Engineer: The target is the putative mRNA interferase YoeB from Capnocytophaga: MMEYTLKLSHIFEQQYIEHRNSGRTKVLEKINKLLLELSTSPRKGTGKPERLKDVDKIDLTLDPQEIHIWSRRITDEHRLVYRIYDEAQLIFVMLCWGHYTDLKKFYGFEFLFED

The starting binder is this nanobody: QVQLQESGGGLVQPGGSLRLSCAASGFTFRKYRMYWVRQAPEKGLEWVSTILASGRTTYYKDSVKGRFTVSRDNAKNTLYLQMNSLKPEDAAQYYCARFTVDLNTGGLLDYRGQGTQVTVSS

Modelled complex:
């Protein structure tokens, strides 16, 4: 069984804290379940996993065919957004608040791991 | 084992200043982004500020922008929060934090210290 290492964006962590601060216990429970599933099954599982095909609108410097950004439903209002790096066996967890509008914030932030 | 210890809190008047420190040990501090969070009585943890590993990139909650400055000294394994123009709504227990994923539960695991109290009153 292949296992992926999870790395969390600082935006995801800020959003997670905001869910906790607002008392959204069911949202946190679903996020936690999804994170556990990602480590062994990034493309299948709960939350209706789907690949985001409109990513070229978000990062003008990357080849859209090389970007594997996925979404899972947390609730009707919130999505878990993450990127899969199969060669590195890595999942970069990007967002857990709202839909795709926060992807543009990654232009000013490094997606890659900070040194 | 990861250890974080906050200090520098106290009582100040509105408009006053405080500088918080966070001493870190048990991990390679320079490789991790760090957070300041705060908690007022009967409220959840509120994000205040983020500083990335090198210290060059910082983020702030809108209500503290221009008043708070986060910084770090990676040689001393220390995180700082300079708080100026303090307001009554800034009163809280302040924590420095590092987060990681607990793969056994899939939950986000808080590493934070005991906190340091900031009280703002006239």
């Amino acid at each position: 069984m292949m296992e992926y290492t999870l790395k969390l964006s600082h935006i995801f962590e800020q959003q997670y804290i905001e869910h906790r601060n607002s008392g959204r216990t069911k949202v946190l429970e679903k996020i936690n379940k999804l994170l556990l599933e990602l480590s062994t099954s990034p493309r299948k599982g709960t939350g209706k996993p789907e690949r985001l095909k409109d990513v070229d609108k978000i990062d003008l410097t990357l080849d859209p065919q090389e970007i594997h950004i996925w979404s899972r439903r947390i609730t009707d209002e919130h999505r878990l957004v993450y990127r899969i790096y199969d060669e590195a066996q890595l999942i970069f967890v990007m967002l857990c608040w709202g839909h795709y509008t926060d992807l543009k914030k990654f232009y000013g932030f490094e997606f890659l791991f900070e040194d | 084992q990861v250890q974080l210890q906050e200090s520098g809190g106290g009582l100040v008047q509105p408009g006053g200043s405080l500088r918080l420190s966070c001493a870190a040990s048990g991990f390679t501090f320079r490789k991790y982004r760090m957070y300041w969070v705060r908690q007022a009585p009967e409220k959840g943890l509120e994000w205040v500020s983020t500083i990335l590993a090198s210290g060059r990139t910082t983020y702030y909650k809108d209500s503290v922008k221009g008043r708070f400055t986060v910084s770090r000294d990676n040689a001393k394994n220390t995180l700082y929060l300079q708080m100026n123009s303090l307001k009554p709504e800034d009163a809280a227990q302040y924590y420095c934090a590092r987060f990681t994923v607990d793969l056994n539960t899939g939950g986000l695991l808080d590493y934070r210290g005991q906190g340091t109290q900031v009280t703002v009153s006239s």

Analyst: All structures and binding effects here are computed predictions, not measurements.

Engineer: With residues numbered sequentially along each chain, the first step makes F99Y and V101I in the binder's CDR3. How does it fare?

Analyst: It ranks lower than the starting design, which stays the parent. The binder's Phe99 rests against the target's Glu13 and Ile17, and its Val101 against target Leu8. With an added hydroxyl at one position and an extra carbon at the other, no reliable pose emerges, and neither mutation can be singled out.

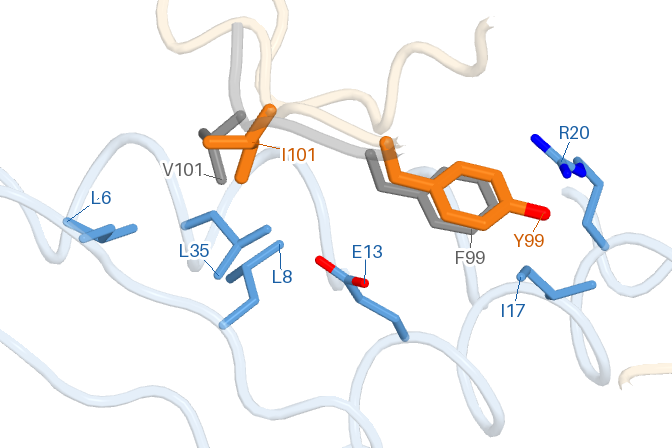
F99Y and V101I near target Leu8, Glu13 and Ile17, with old side chains gray, new ones orange and target residues blue. These views use one predicted model apiece and draw its polar contacts as dashes; the discussion ignores those that don't recur across predictions.

Engineer: What about R33N in CDR1 with S54Y in CDR2?

Analyst: Predicted affinity rises, and this becomes the parent. Arg33 hydrogen-bonds to the backbone of target Leu8, lies against Ser9 and His10, and forms a salt bridge with Glu13. The shorter, neutral Asn33 keeps the backbone bond and hydrogen-bonds to Glu13. Tyr54 reaches target Glu114, where serine has no steady partner. Elsewhere, the backbone of binder Leu108 gains a hydrogen bond to target Tyr16, while binder Trp47 leaves target Gln14. Either mutation could be responsible.

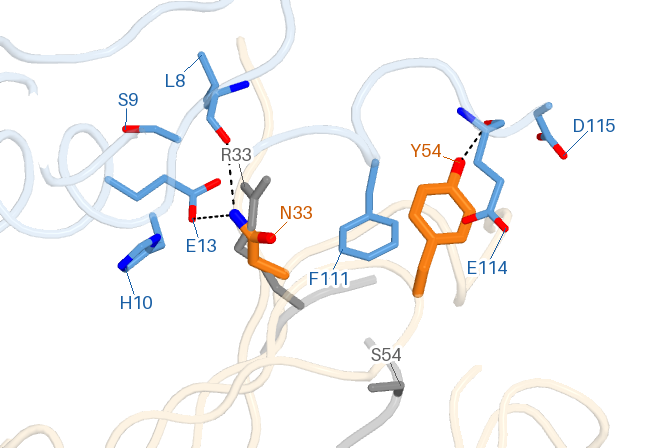
R33N and S54Y with target Leu8, His10, Glu13 and Glu114.

Engineer: And L52A in CDR2 with G106N in CDR3?

Analyst: That scores far below the parent. Leu52 sits against target His10 and Phe109, while Gly106 only grazes target Asn32, Leu35 and Leu36. The variant cannot be placed with confidence. Alanine may give up useful packing, or asparagine may crowd a spot that suits glycine.

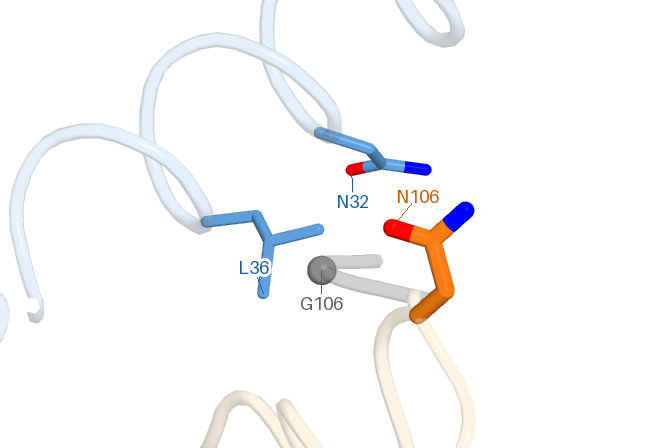
G106N beside target Asn32 and Leu36.

Engineer: How do F99E and N104D do in CDR3?

Analyst: They are predicted to impair binding severely, and no dependable pose remains. In the parent, Asn104 just brushes target Leu36, whereas Phe99 covers target Glu13 and Ile17. Replacing that ring with an acid could cost packing and repel Glu13, though this step does not isolate it.

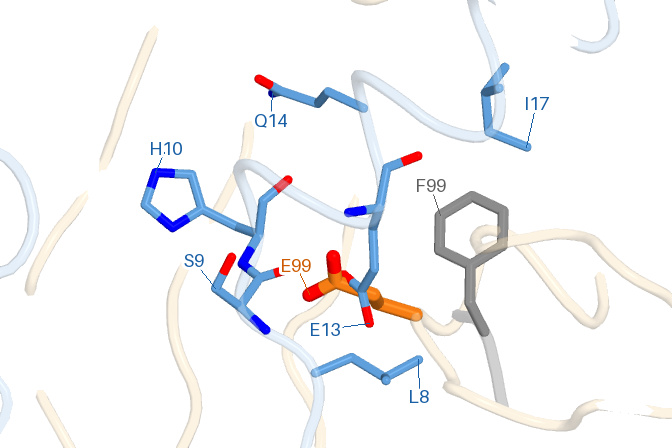
F99E overlaid on the parent's pose, with target Glu13, Gln14 and Ile17.

Engineer: What does T105N do alone, in the same loop?

Analyst: Predicted affinity falls. Thr105 lightly touches target Asn32 and Leu36, and the more polar Asn105 holds no steady contact. The pose shifts: the backbone of binder Leu45 gains a hydrogen bond to target Asn21, but binder Leu108 loses its packing against target Glu13 and its backbone bond to Tyr16. The cost may therefore be indirect.

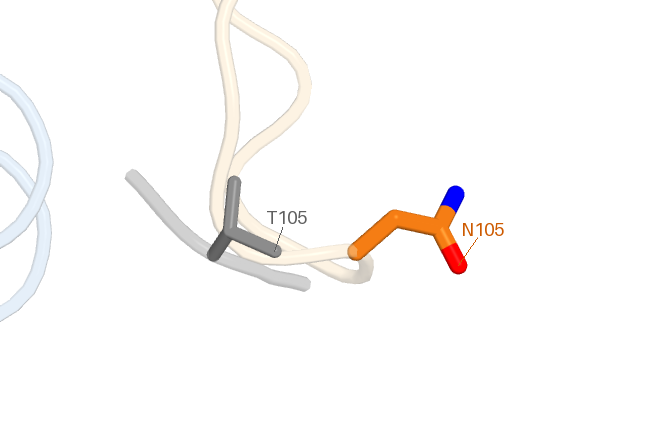
T105N, with the old binder overlaid on the new pose.

Engineer: What happens with F99R?

Analyst: It ranks far lower, with no trustworthy pose. A positive charge might seem a match for target Glu13, but Phe99 also lies against the hydrophobic Ile17. That stretch of target helix probably suits an aromatic ring better than a flexible, charged chain.

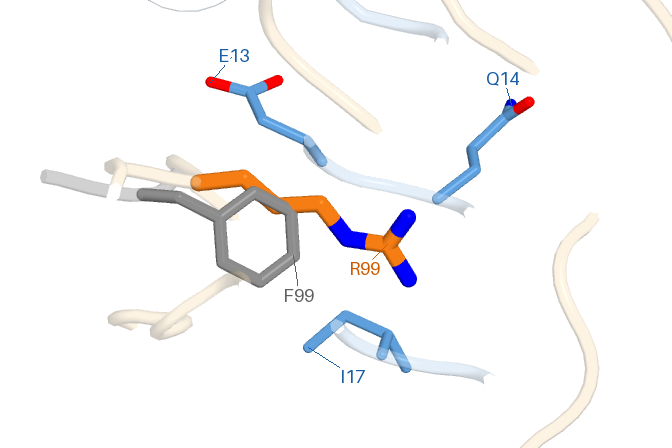
F99R overlaid on the parent's pose, with target Glu13, Gln14 and Ile17.

Engineer: And F99Y by itself?

Analyst: Predicted affinity rises sharply, making this the new parent. Tyr99 keeps the ring against target Glu13 and Ile17. Binder Leu108 trades packing against target Leu8 and Glu13 for Ile17, and its backbone gains a hydrogen bond to Arg20. The hydroxyl shows no bond of its own, so the contacts explain the gain only partly. This casts suspicion on V101I in the first step, although the parent there is different.

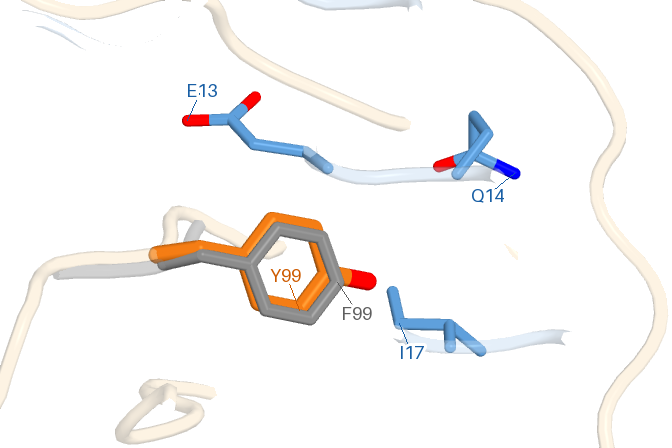
F99Y beside target Glu13, Gln14 and Ile17.

Engineer: What comes of L103V and L108A in CDR3?

Analyst: The pair scores far below the parent. Leu103 only skims target Leu36, but Leu108 nestles against target Tyr16 and Ile17 and bonds through its backbone to Tyr16 and Arg20. The variant has no reliable pose. Losing the larger side chain at 108 is a plausible cause, since its packing may hold that backbone in place, but L103V could contribute.

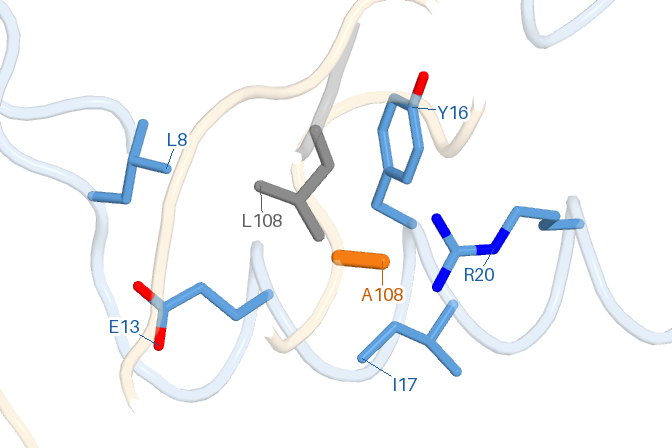
L108A overlaid on the parent's pose, with target Tyr16, Ile17 and Arg20.

Engineer: How about T50Y in CDR2?

Analyst: It is predicted to impair binding greatly. In this parent Thr50 hardly reaches target His10, and with tyrosine the binder cannot be confidently placed. There may be too little room for a ring.

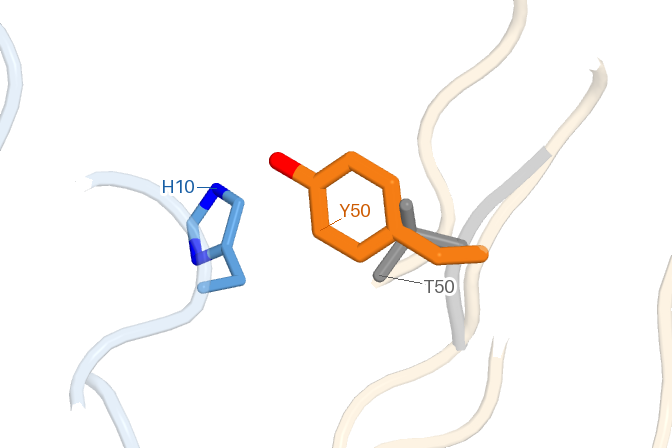
T50Y overlaid on the parent's pose, near target His10.

Engineer: Y54S restores the original serine in CDR2. What is the effect?

Analyst: Predicted affinity is about unchanged, and the parent keeps Tyr54. Tyrosine leans on target Glu114, while serine touches and hydrogen-bonds to Asp115. Binder Asn33 loses its bonds to target Leu8 and Glu13, and binder Leu108 its bond to target Arg20, without evident net cost. Tyrosine thus looks dispensable here, which hints that R33N matters more in their earlier pairing.

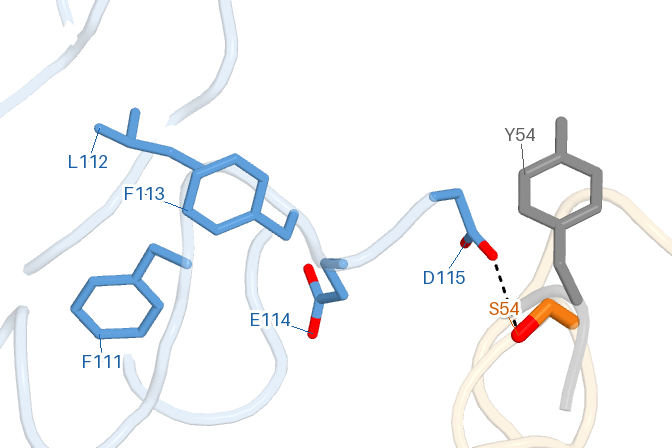
Y54S with target Phe111, Glu114 and Asp115.

Engineer: And Y99E in CDR3?

Analyst: It ranks far lower. The ring that covers target Glu13 and Ile17 is gone, and no convincing pose is found. This time glutamate is the only mutation, supporting the inference that the site prefers an aromatic side chain to either charge.

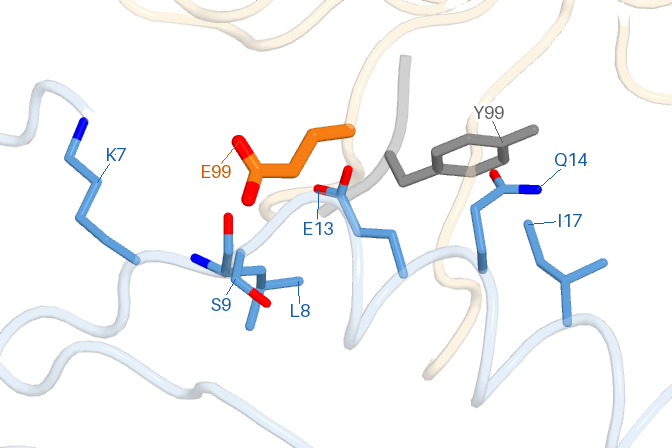
Y99E overlaid on the parent's pose, with target Glu13, Gln14 and Ile17.

Engineer: What about A53I in CDR2 with L108I in CDR3?

Analyst: Predicted affinity falls steeply, and the pose is uncertain. In the parent, Ala53 has no steady partner, while Leu108 engages target Tyr16, Ile17 and Arg20. Isoleucine branches closer to the backbone than leucine and might disturb that fit, or the added bulk at 53 might interfere.

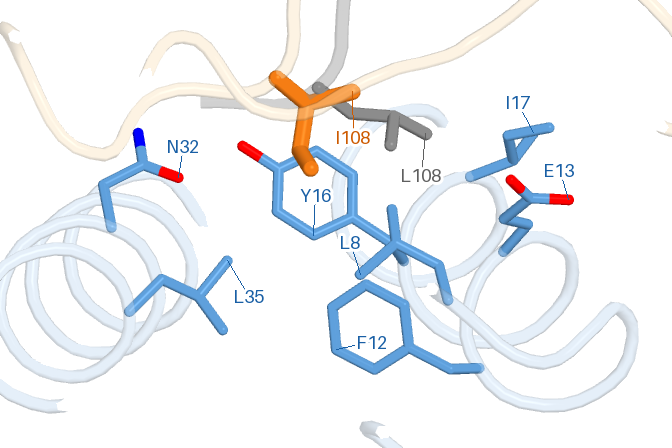
L108I among target Leu8, Phe12, Tyr16 and Ile17.

Engineer: How do A53E and R56G, both in CDR2, compare?

Analyst: They are predicted to improve binding, and both pass into the parent. Where alanine makes no lasting contact, Glu53 forms a salt bridge with target Lys7, lies against Phe111 and hydrogen-bonds to the backbone of Leu112. Neither Arg56 nor Gly56 holds onto the target. Binder Lys31 gains a bond to the backbone of target Glu114, while binder Leu108 loses its bond to target Arg20. Glutamate's new contacts offer a likely explanation, but an effect of R56G on charge or flexibility cannot be excluded.

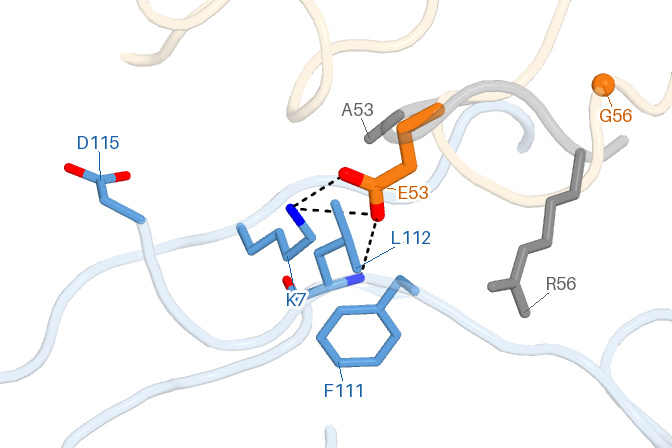
A53E and R56G with target Lys7, Phe111, Leu112 and Asp115.

Engineer: What do K31F and N33T do in CDR1?

Analyst: They score far below the parent. Lys31 hydrogen-bonds through its backbone to target Lys7 and lies along the target's acidic tail, bonding to the backbone of Glu114 and forming a salt bridge with Asp115. Asn33 touches target His10 and bonds to Glu13. The variant yields no dependable pose. Phenylalanine cannot pair with a charge, and threonine may be too short to stand in for asparagine.

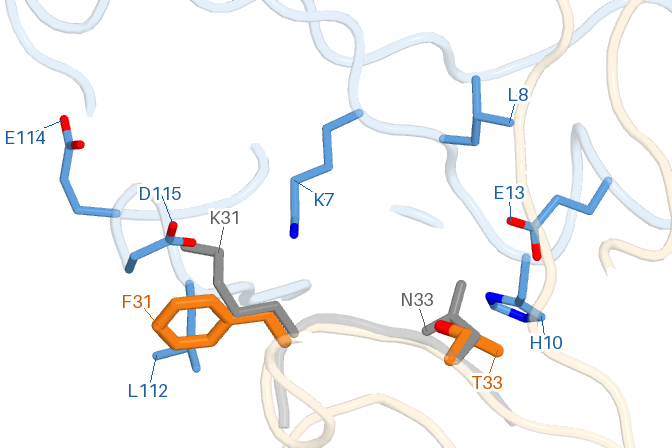
K31F and N33T overlaid on the parent's pose, with target Lys7, His10, Glu13, Glu114 and Asp115.

Engineer: And if K31F comes with E53W in CDR2?

Analyst: That ranks lower than the parent. Phe31 keeps the backbone bond to target Lys7 but loses the contacts with Glu114 and Asp115. Trp53 rests against target Leu112, without glutamate's salt bridge, hydrogen bond or contact with Phe111. Aromatic bulk seems a poor substitute for matched charges here, though the two costs cannot be separated.

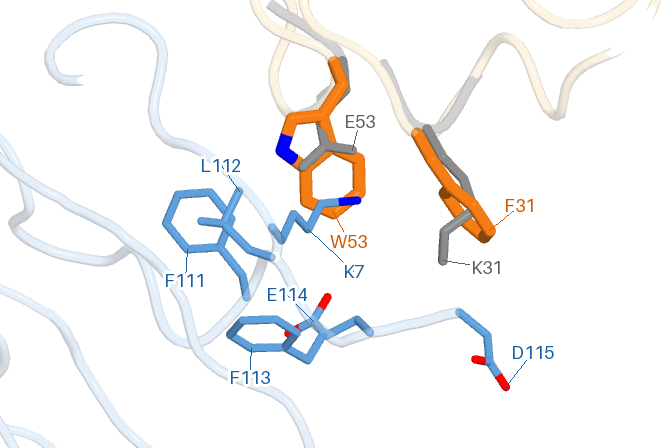
K31F and E53W with target Lys7, Leu112, Glu114 and Asp115.

Engineer: What follows from L52H in CDR2 with L108I in CDR3?

Analyst: Predicted affinity falls a long way. Leu52 normally meets target His10, and Leu108 meets target Tyr16 and Ile17, but the variant has no reliable placement. Both steps containing L108I fare badly, yet neither isolates it, and the more polar histidine could also be unsuitable.

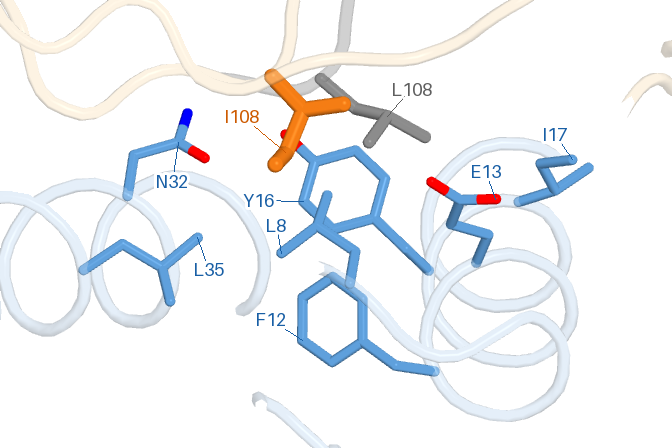
L108I near target Glu13, Tyr16 and Ile17.

Engineer: How about L52K and Y54L in CDR2?

Analyst: They are predicted to impair binding heavily. Leu52's contact with target His10 gives way to Lys52 lying against Glu114. Tyr54 rests on target Glu110 in this parent, whereas Leu54 merely grazes Asp115. Binder Trp47 regains target Gln14, but binder Lys31 loses its hydrogen bonds to target Lys7 and Glu114, and binder Val101 leaves target Leu35. The new lysine may be drawn toward the acidic tail, unsettling its neighbors.

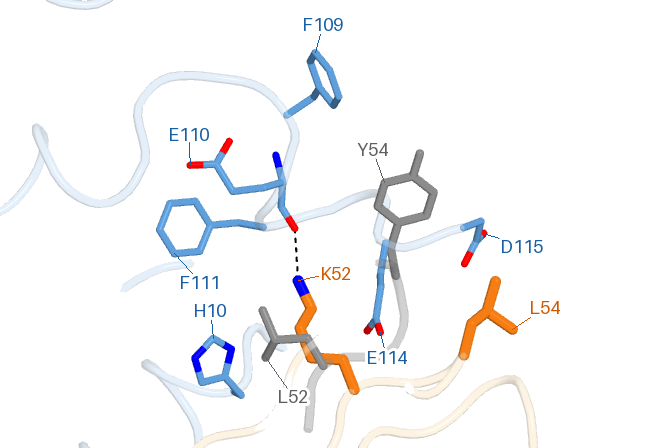
L52K and Y54L with target His10, Glu110, Glu114 and Asp115.

Engineer: Which design is best overall?

Analyst: The one carrying R33N, A53E, S54Y, R56G and F99Y. It ranks far higher than the start and has a confidently predicted interface: QVQLQESGGGLVQPGGSLRLSCAASGFTFRKYNMYWVRQAPEKGLEWVSTILEYGGTTYYKDSVKGRFTVSRDNAKNTLYLQMNSLKPEDAAQYYCARYTVDLNTGGLLDYRGQGTQVTVSS

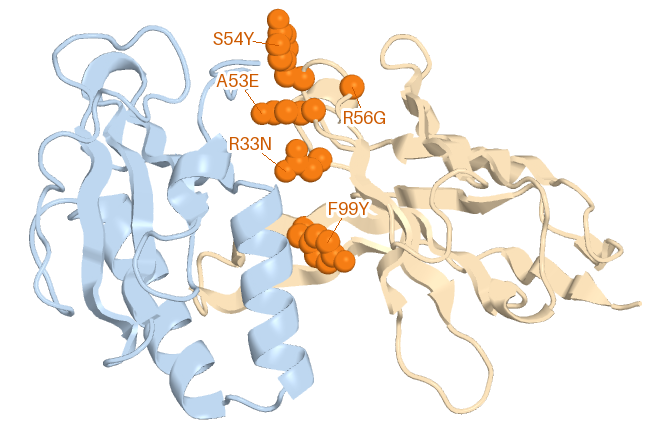
The whole final complex, with the target pale blue, the binder pale orange and side chains that differ from the start as orange spheres.

Engineer: So what does this target want from a binder?

Analyst: Along the target helix from His10 to Arg20, the predictions favor close packing flanked by polar bonds. The clearest preference is for an aromatic ring at binder position 99, especially tyrosine, against target Glu13 and Ile17. Leucine appears to suit position 108, against target Tyr16 and Ile17, and position 52, against target His10, though that evidence comes from paired mutations. The binder's Asn33 and Tyr35 hydrogen-bond to target Glu13, its Tyr59 meets His10, and its Asp110 pairs with Arg20. Its Val101 fills a hydrophobic patch formed by target Leu6, Leu8 and Leu35.

At the target's strand and tail, the predictions favor complementary charges: binder Glu53 for target Lys7, and binder Lys31 for target Asp115. Position 54 accepts tyrosine or serine. They disfavor a charge at 99, tyrosine at 50 and asparagine at 105 and, less certainly, aromatics at 31 and 53 or replacing leucine at 52 or 108.